An arginine on a strand of the target, a Halobacterial output domain-containing protein from Rhodobacterales, stands out in this site. It hydrogen-bonds to the backbone of the starting nanobody's CDR3 loop, which pairs with another target strand and reaches a neighboring helix.

Target sequence: MRLEPTPEGGFVIDAQDLGPLLGVDAAQVPDLMREGHLTRRFERGEGEDLGRFRLTFRYGTVTVRLVLTADGTVIEQSRILGAVPS

Starting nanobody (VHH): QVQLVESGGGMVQPGGSLRLSCAASGFIFSLHTMSWVRRAPGKGPEWVSTIRVFTGRTSYADSVKGRFTISRDNAKNTLYLQMNSLKPEDTALYYCTAQPGLIGNRIYVEPPYWGQGTQVTVSS

In silico complex, binder last:
């Protein structure tokens, strides 16, 4: 999977791709984000992780993490249930 | 060019109050979720409060609930933090941050914008 990079140094993911990762209907993703029930986080790698990026999406007890290269290629994907990782 | 400029910090005695402001420019303020983050001496950043875009829903760290109130004025492009019943533990550099919303079905995940901070010192 590959996300579109933005000129601002971030990424874009379509609701049709994010919904299945979280177990949420893609059509509901925009409303869940707007209401704050689905959250997102951007992290830039440093040191040994320079040139890597981590996106974290949370909905209820589900956490999805994507590790990307600068061109938006997803090199690692995890789905965690329960305790919220920091 | 995006600018976030915090103000309203200062020295205050325990139990006192302060109101922080964050003046925003260079982006459409009403389309951004806004937050306050603080950094105490010798500690890493600590999230304080968020006011969400669209719904205006607010949330607070447990350490400030009932004492701090986040608000925004979209007409003035300004974010506020009312801080009451201040404690020495609230001493920190306070930053405002901005995170864009979403456009249709496209979810943007980008680095948040940050201000330079305003110092709050609570001591007797």
């Amino acid at each position: 999977m590959r996300l579109e990079p933005t000129p601002e140094g971030g990424f874009v993911i379509d609701a049709q791709d994010l919904g299945p990762l979280l177990g949420v209907d893609a059509a509901q993703v925009p409303d869940l984000m707007r209401e704050g029930h689905l959250t997102r986080r951007f992290e830039r790698g440093e040191g040994e992780d320079l040139g890597r990026f981590r996106l974290t999406f949370r909905y209820g007890t589900v956490t999805v993490r994507l590790v990307l290269t600068a061109d938006g290629t997803v090199i690692e994907q995890s789905r965690i249930l329960g305790a919220v990782p920091s | 060019q995006v600018q976030l400029v915090e103000s309203g910090g200062g020295m205050v005695q325990p139990g006192g109050s302060l109101r922080l402001s964050c003046a925003a420019s260079g982006f459409i303020f009403s389309l951004h979720t806004m937050s306050w983050v603080r950094r105490a001496p010798g500690k890493g950043p600590e999230w304080v409060s968020t006011i969400r875009v669209f719904t205006g829903r607010t949330s607070y760290a447990d350490s400030v609930k009932g004492r701090f109130t986040i608000s925004r004025d979209n007409a003035k492009n300004t974010l506020y933090l009312q801080m009451n019943s201040l404690k020495p533990e609230d001493t920190a550099l306070y930053y405002c941050t901005a995170q864009p919303g979403l456009i249709g079905n496209r979810i943007y995940v980008e680095p948040p914008y940050w201000g330079q901070g305003t110092q709050v010192t609570v001591s007797s």

All structures and outcomes here are computed predictions, and none has been tested experimentally. Residues are numbered sequentially along each chain, without an antibody numbering scheme. Every swap is in the binder, and the starting nanobody is the first running best.

## Design 1

Problem: Binder R106, in CDR3, forms a salt bridge with target E4 and rests against target V12. Should R106F be considered a predicted downgrade from the running best?

Solution: Yes, a downgrade, and the swap is dropped. The variant cannot be placed reliably on the target. Phenylalanine has no charge to pair with the glutamate, which probably explains the loss.

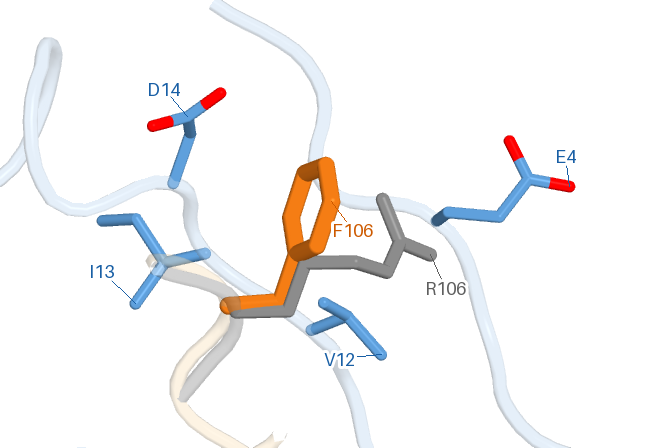
R106F near target E4, V12, I13 and D14, with the old side chain gray, the new one orange and target residues blue. Each close-up shows one of several predicted models, with close polar atoms joined by dashes; the text counts only contacts that most of the models share.

## Design 2

Problem: Binder V53, in CDR2, only grazes target R34. Is V53A expected to increase affinity?

Solution: No, little change is expected, and the running best stands. Alanine makes no lasting target contact, and valine had little contact to lose.

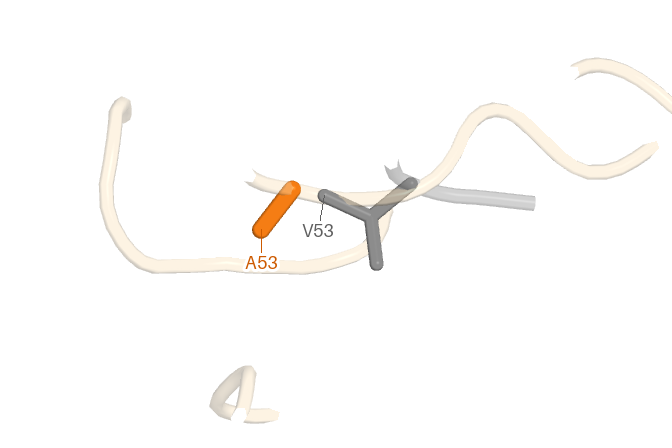
V53A, with no target residue close enough to draw.

## Design 3

Problem: Binder L102, in CDR3, lies against the target's helical P30 and M33. Is predicted binding up, down or flat after L102F?

Solution: Flat, so leucine stays. Phenylalanine keeps both contacts and reaches target R34, while binder I107 loses touch with target A15. The gain and loss may offset each other.

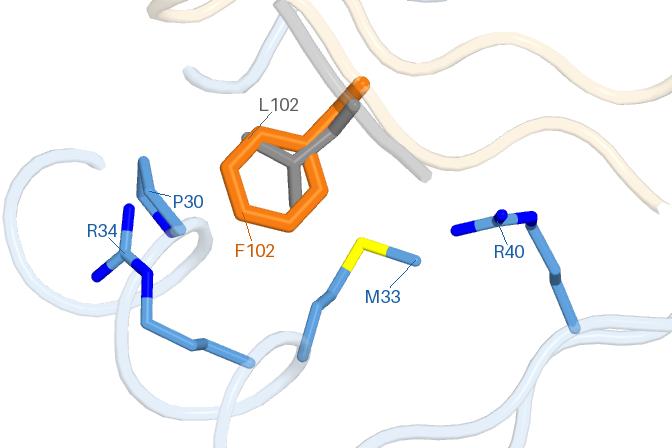
L102F beside target P30, M33, R34 and R40.

## Design 4

Problem: In CDR3, the backbone of binder P100 hydrogen-bonds to target R40. Binder E110 hydrogen-bonds to target T6 and touches target G10 and the like-charged E8. Do P100L and E110R together disrupt the modelled association?

Solution: No, association is predicted to improve, and this becomes the running best. L100 keeps the backbone bond, R110 forms a salt bridge with target E8, and binder L102 gains contact with target R34. Relief of charge repulsion is a plausible reason, but neither swap can be credited alone.

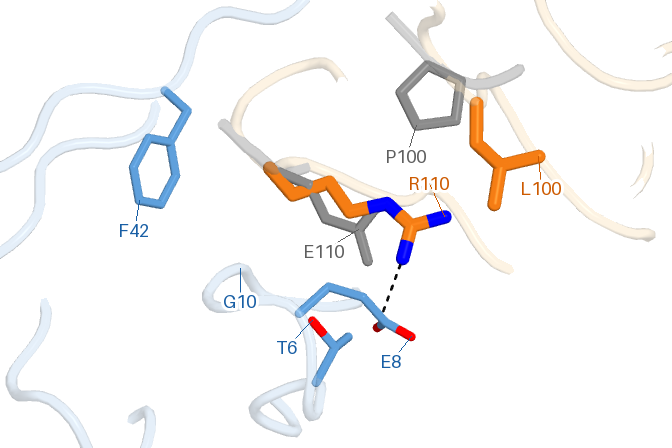
E110R and P100L, with target T6, E8, G10 and F42.

## Design 5

Problem: Binder Y108, in CDR3, sits against target T6 and V12, and its backbone hydrogen-bonds to target R40. Is Y108E predicted to improve on the running best?

Solution: No, it is a step backward, and tyrosine stays. No dependable bound arrangement emerges. A charged glutamate is probably a poor substitute for a broad ring covering this strand surface.

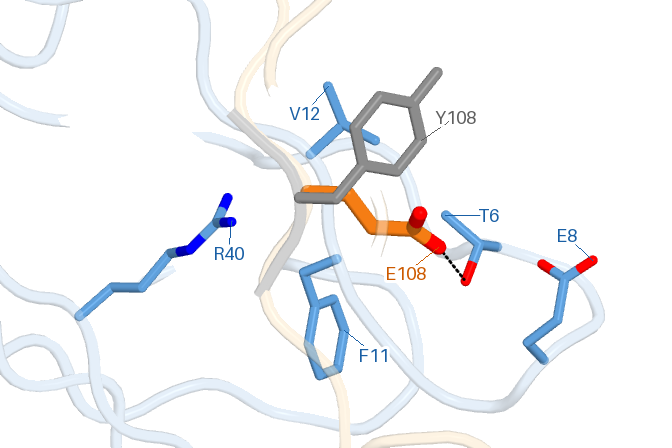
Y108E among target T6, E8, F11, V12 and R40.

## Design 6

Problem: Binder R110 forms a salt bridge with target E8. Does R110Q improve complementarity at the modelled interface?

Solution: Yes, predicted binding improves greatly, giving a new running best. Q110 hydrogen-bonds to target T6 and lies against target E8. Binder Y113 now touches and hydrogen-bonds to that glutamate, and binder R52 bonds to the backbone of target M33. Glutamine seems to offer the original glutamate's hydrogen bonding without its repulsion, and may leave more room for Y113 than arginine does.

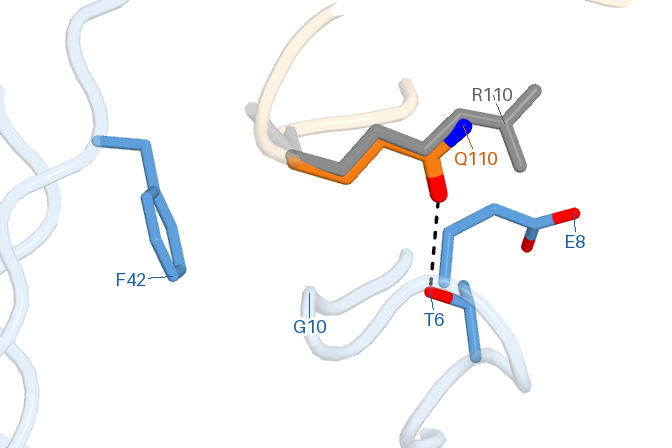
R110Q with target T6, E8, G10 and F42.

## Design 7

Problem: Binder L100 meets target R40 through a backbone hydrogen bond. Does L100N count as a predicted downgrade?

Solution: Yes, a large one, so leucine is kept. Asparagine makes the same backbone bond, and the contacts do not explain the drop.

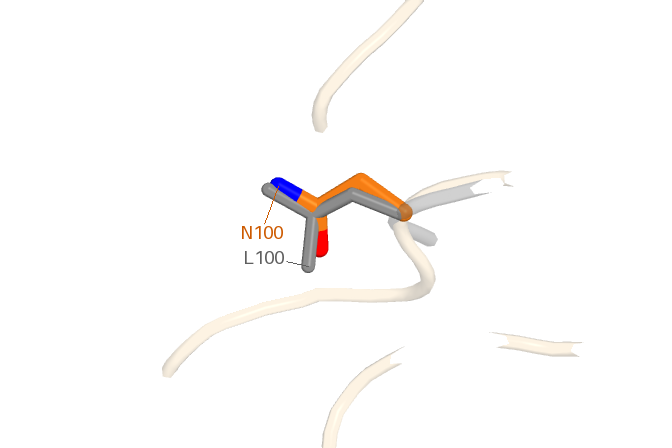
L100N, with no target residue near enough to show.

## Design 8

Problem: In CDR3, binder Q110 hydrogen-bonds to target T6 and binder Y113 to target E8, and both touch that glutamate. Are Q110L and Y113N together expected to increase affinity?

Solution: No, a large decrease is expected, and neither is kept. L110 touches target T6 without a hydrogen bond, and N113 has no stable target contact. Binder R52 loses its bond to target M33, although binder P111 gains contact with target G9. The missing hydrogen bonds probably matter, but each swap's share is unknown.

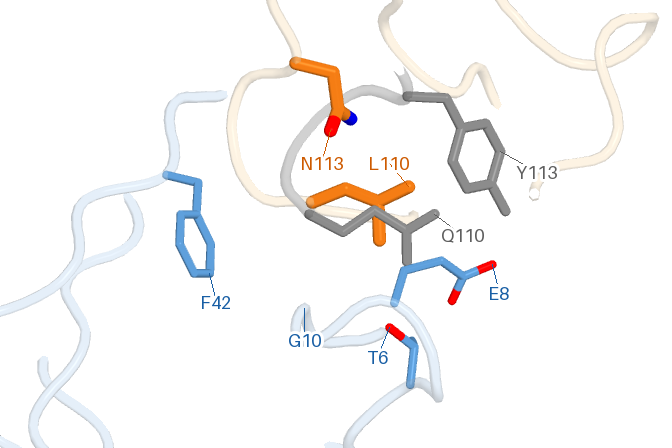
Q110L and Y113N, with target T6, E8, G10 and F42.

## Design 9

Problem: Binder F54, in CDR2, leans on target R34. Up, down or flat: where does predicted binding go after F54L?

Solution: Down, and phenylalanine stays. Leucine still touches target R34 and binder Q99 picks up target R40, but binder R52 loses its bond to target M33. A flat aromatic ring may suit the target's arginine better than a branched chain does.

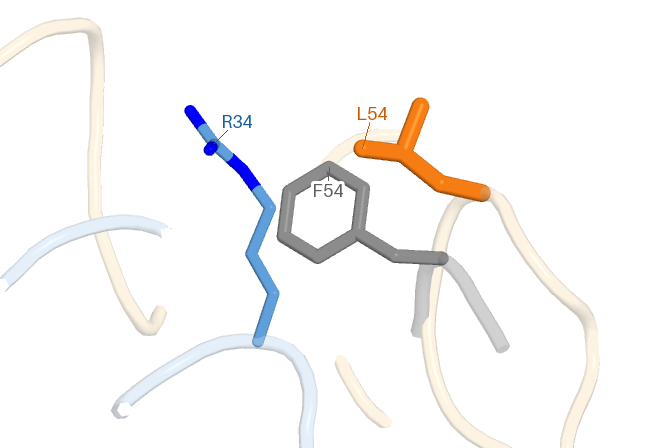
F54L next to target R34.

## Design 10

Problem: Binder I107, in CDR3, pairs backbone to backbone with target I13 and nestles among target I13, A15, V29 and M33. Does I107F disrupt the modelled association?

Solution: Yes, the predicted disruption is severe, and isoleucine is retained. Phenylalanine keeps those contacts and adds target L18 and P30, while binder L102 loses its contact with that proline. The ring probably crowds the pocket, so touching more residues need not mean fitting better.

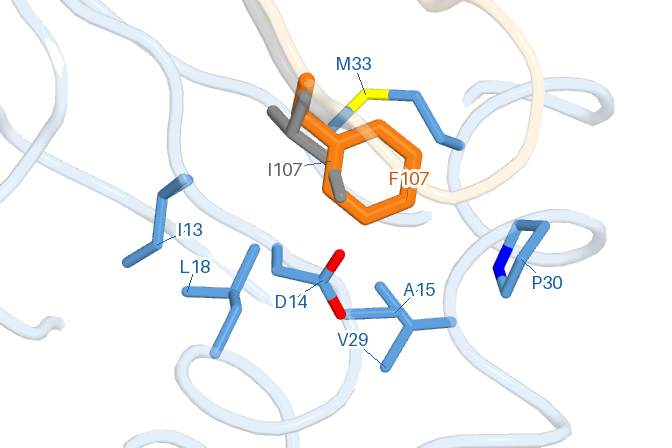
I107F amid target I13, A15, L18, V29, P30 and M33.

## Design 11

Problem: Binder F54 touches target R34, while binder Y108 covers target T6 and V12 and bonds through its backbone to target R40. Is F54L with Y108K a predicted improvement?

Solution: No, it is a long step backward, and both swaps are dropped. The binder's placement is too uncertain for contacts to be read. F54L alone costs less, which suggests that losing the tyrosine adds to the harm.

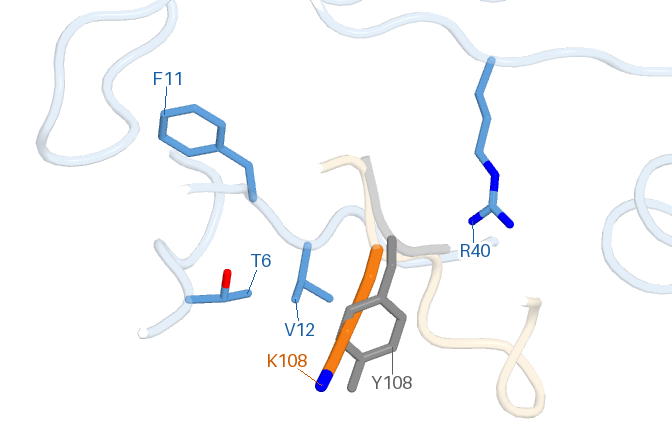
Y108K with target T6, F11, V12 and R40.

## Design 12

Problem: Binder Y108 still contacts target T6, V12 and R40 in the running best, which now carries Q110. Does Y108E improve modelled complementarity in this setting?

Solution: No, predicted binding worsens sharply, and tyrosine stays. E108 keeps the backbone bond to target R40 but brings negative charge near target E8. Binder I103 gains contacts along the target helix, while binder R52, F54 and L102 lose some there. Repulsion may contribute, but since the lysine variant also fares poorly, the missing ring is the likelier shared cause.

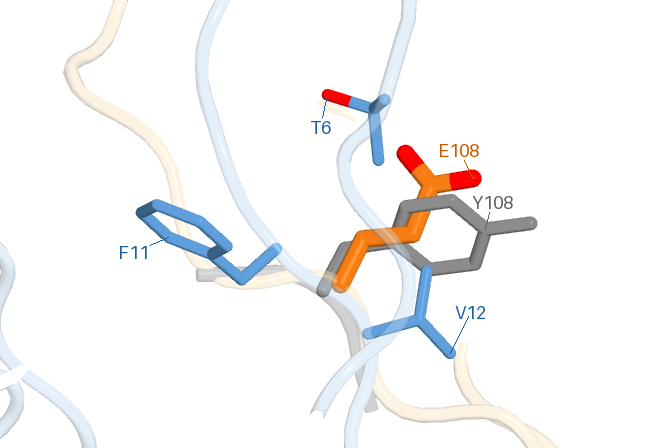
Y108E beside target T6, F11 and V12.

## Design 13

Problem: Binder R57, in CDR2, hydrogen-bonds to the backbone of target E35, and binder I107 sits among target I13, A15, V29 and M33. Should R57W with I107T be considered a predicted downgrade?

Solution: Yes, a major downgrade, and neither is carried forward. W57 makes no persistent target contact. T107 keeps its backbone pairing and touches target I13 and M33, but loses target A15 and V29. The lost CDR2 bond, a smaller polar residue in a hydrophobic pocket, or both could be responsible.

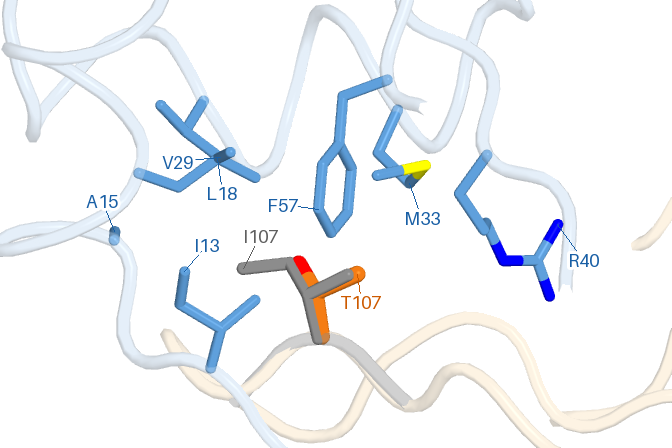
I107T with target I13, A15, L18, V29, M33, R40 and F57.

## Design 14

Problem: Binder V53 just brushes target R34. With L100 and Q110 now present, is V53A expected to increase affinity?

Solution: Yes, an increase is expected, and this becomes the running best. Alanine has no stable target contact, while binder I107 trades target A15 for target L18. The contacts do not clearly explain the gain. The same swap is neutral in the starting nanobody, so its effect may be indirect and depend on the other swaps.

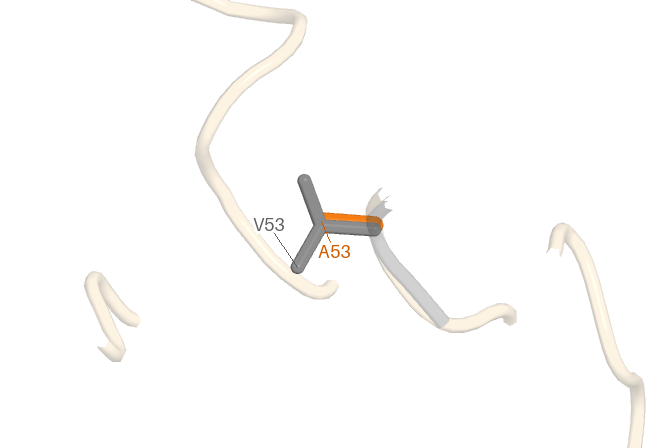
V53A, with no target residue within drawing range.

## Design 15

Problem: Binder R52, in CDR2, hydrogen-bonds to the backbone of target M33. Is predicted binding up, down or flat after R52G?

Solution: Down, so arginine stays. Glycine loses the contact, and binder I107 shifts from target L18 back to target A15. Removing the side chain probably releases a useful tether to the helix.

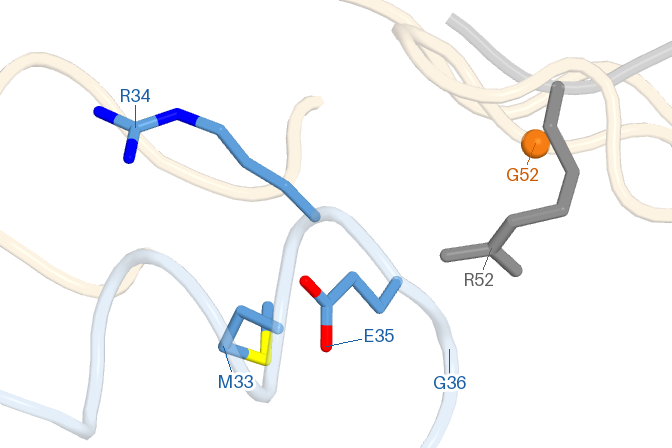
R52G near target M33, R34, E35 and G36.

## Design 16

Problem: Binder N105, in CDR3, shares a backbone-to-backbone hydrogen bond with target A15. Does N105G disrupt the modelled association?

Solution: Yes, association is predicted to weaken, and asparagine is kept. The backbone bond survives and binder I107 regains target A15, so lost contacts are not the explanation. Glycine may make the loop too flexible.

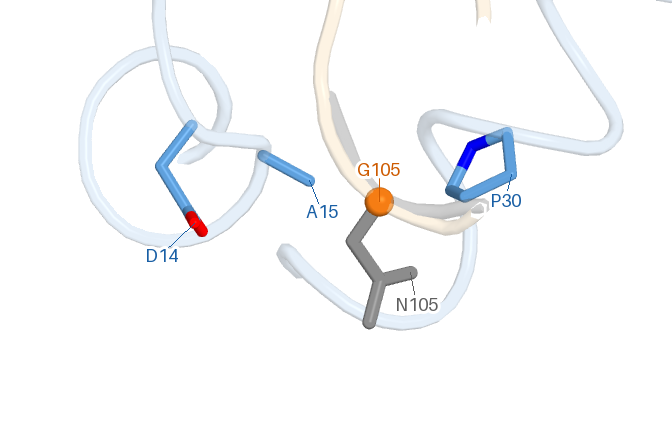
N105G with target D14, A15 and P30.

## The overall best

Design 14 carries V53A, P100L and E110Q relative to the start. It is predicted to bind far better than the starting nanobody, and its interface is modelled with confidence.

Final sequence: QVQLVESGGGMVQPGGSLRLSCAASGFIFSLHTMSWVRRAPGKGPEWVSTIRAFTGRTSYADSVKGRFTISRDNAKNTLYLQMNSLKPEDTALYYCTAQLGLIGNRIYVQPPYWGQGTQVTVSS

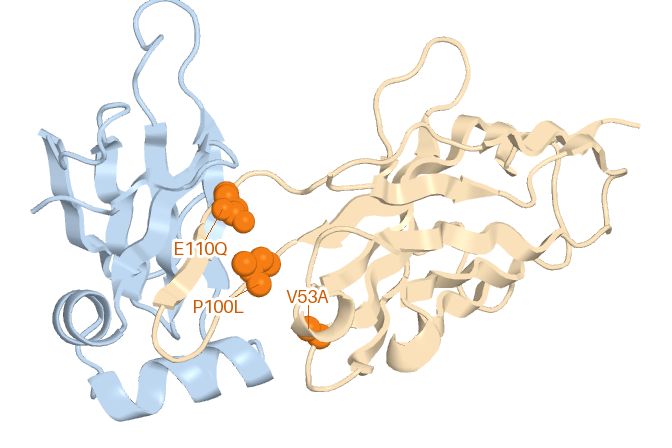
The whole final complex, with the target pale blue, the binder pale orange and the side chains changed by V53A, P100L and E110Q as orange spheres.

## What this target wants

The predictions favor a CDR3 whose backbone at positions 105, 107 and 109 pairs with target A15, I13 and F11. Along it, they favor arginine at binder 106 for target E4, a medium-sized hydrophobic isoleucine at 107, and an aromatic tyrosine at 108 over target T6 and V12. Binder V109 and P111 cover target F42, though neither is varied here.

Near target E8, the preferred pair is binder Q110 and Y113, both neutral and able to hydrogen-bond. Along the target helix, the predictions favor binder R52 for its bond to the backbone, probably R57 likewise, a ring at 54, and leucine or phenylalanine at 102. Binder L100 and A53 are also preferred in this setting, for less clear reasons.

The predictions argue against charge at binder 108 or 110, a bulky ring or possibly a small polar residue at 107, asparagine at 100, and glycine at 52 or 105.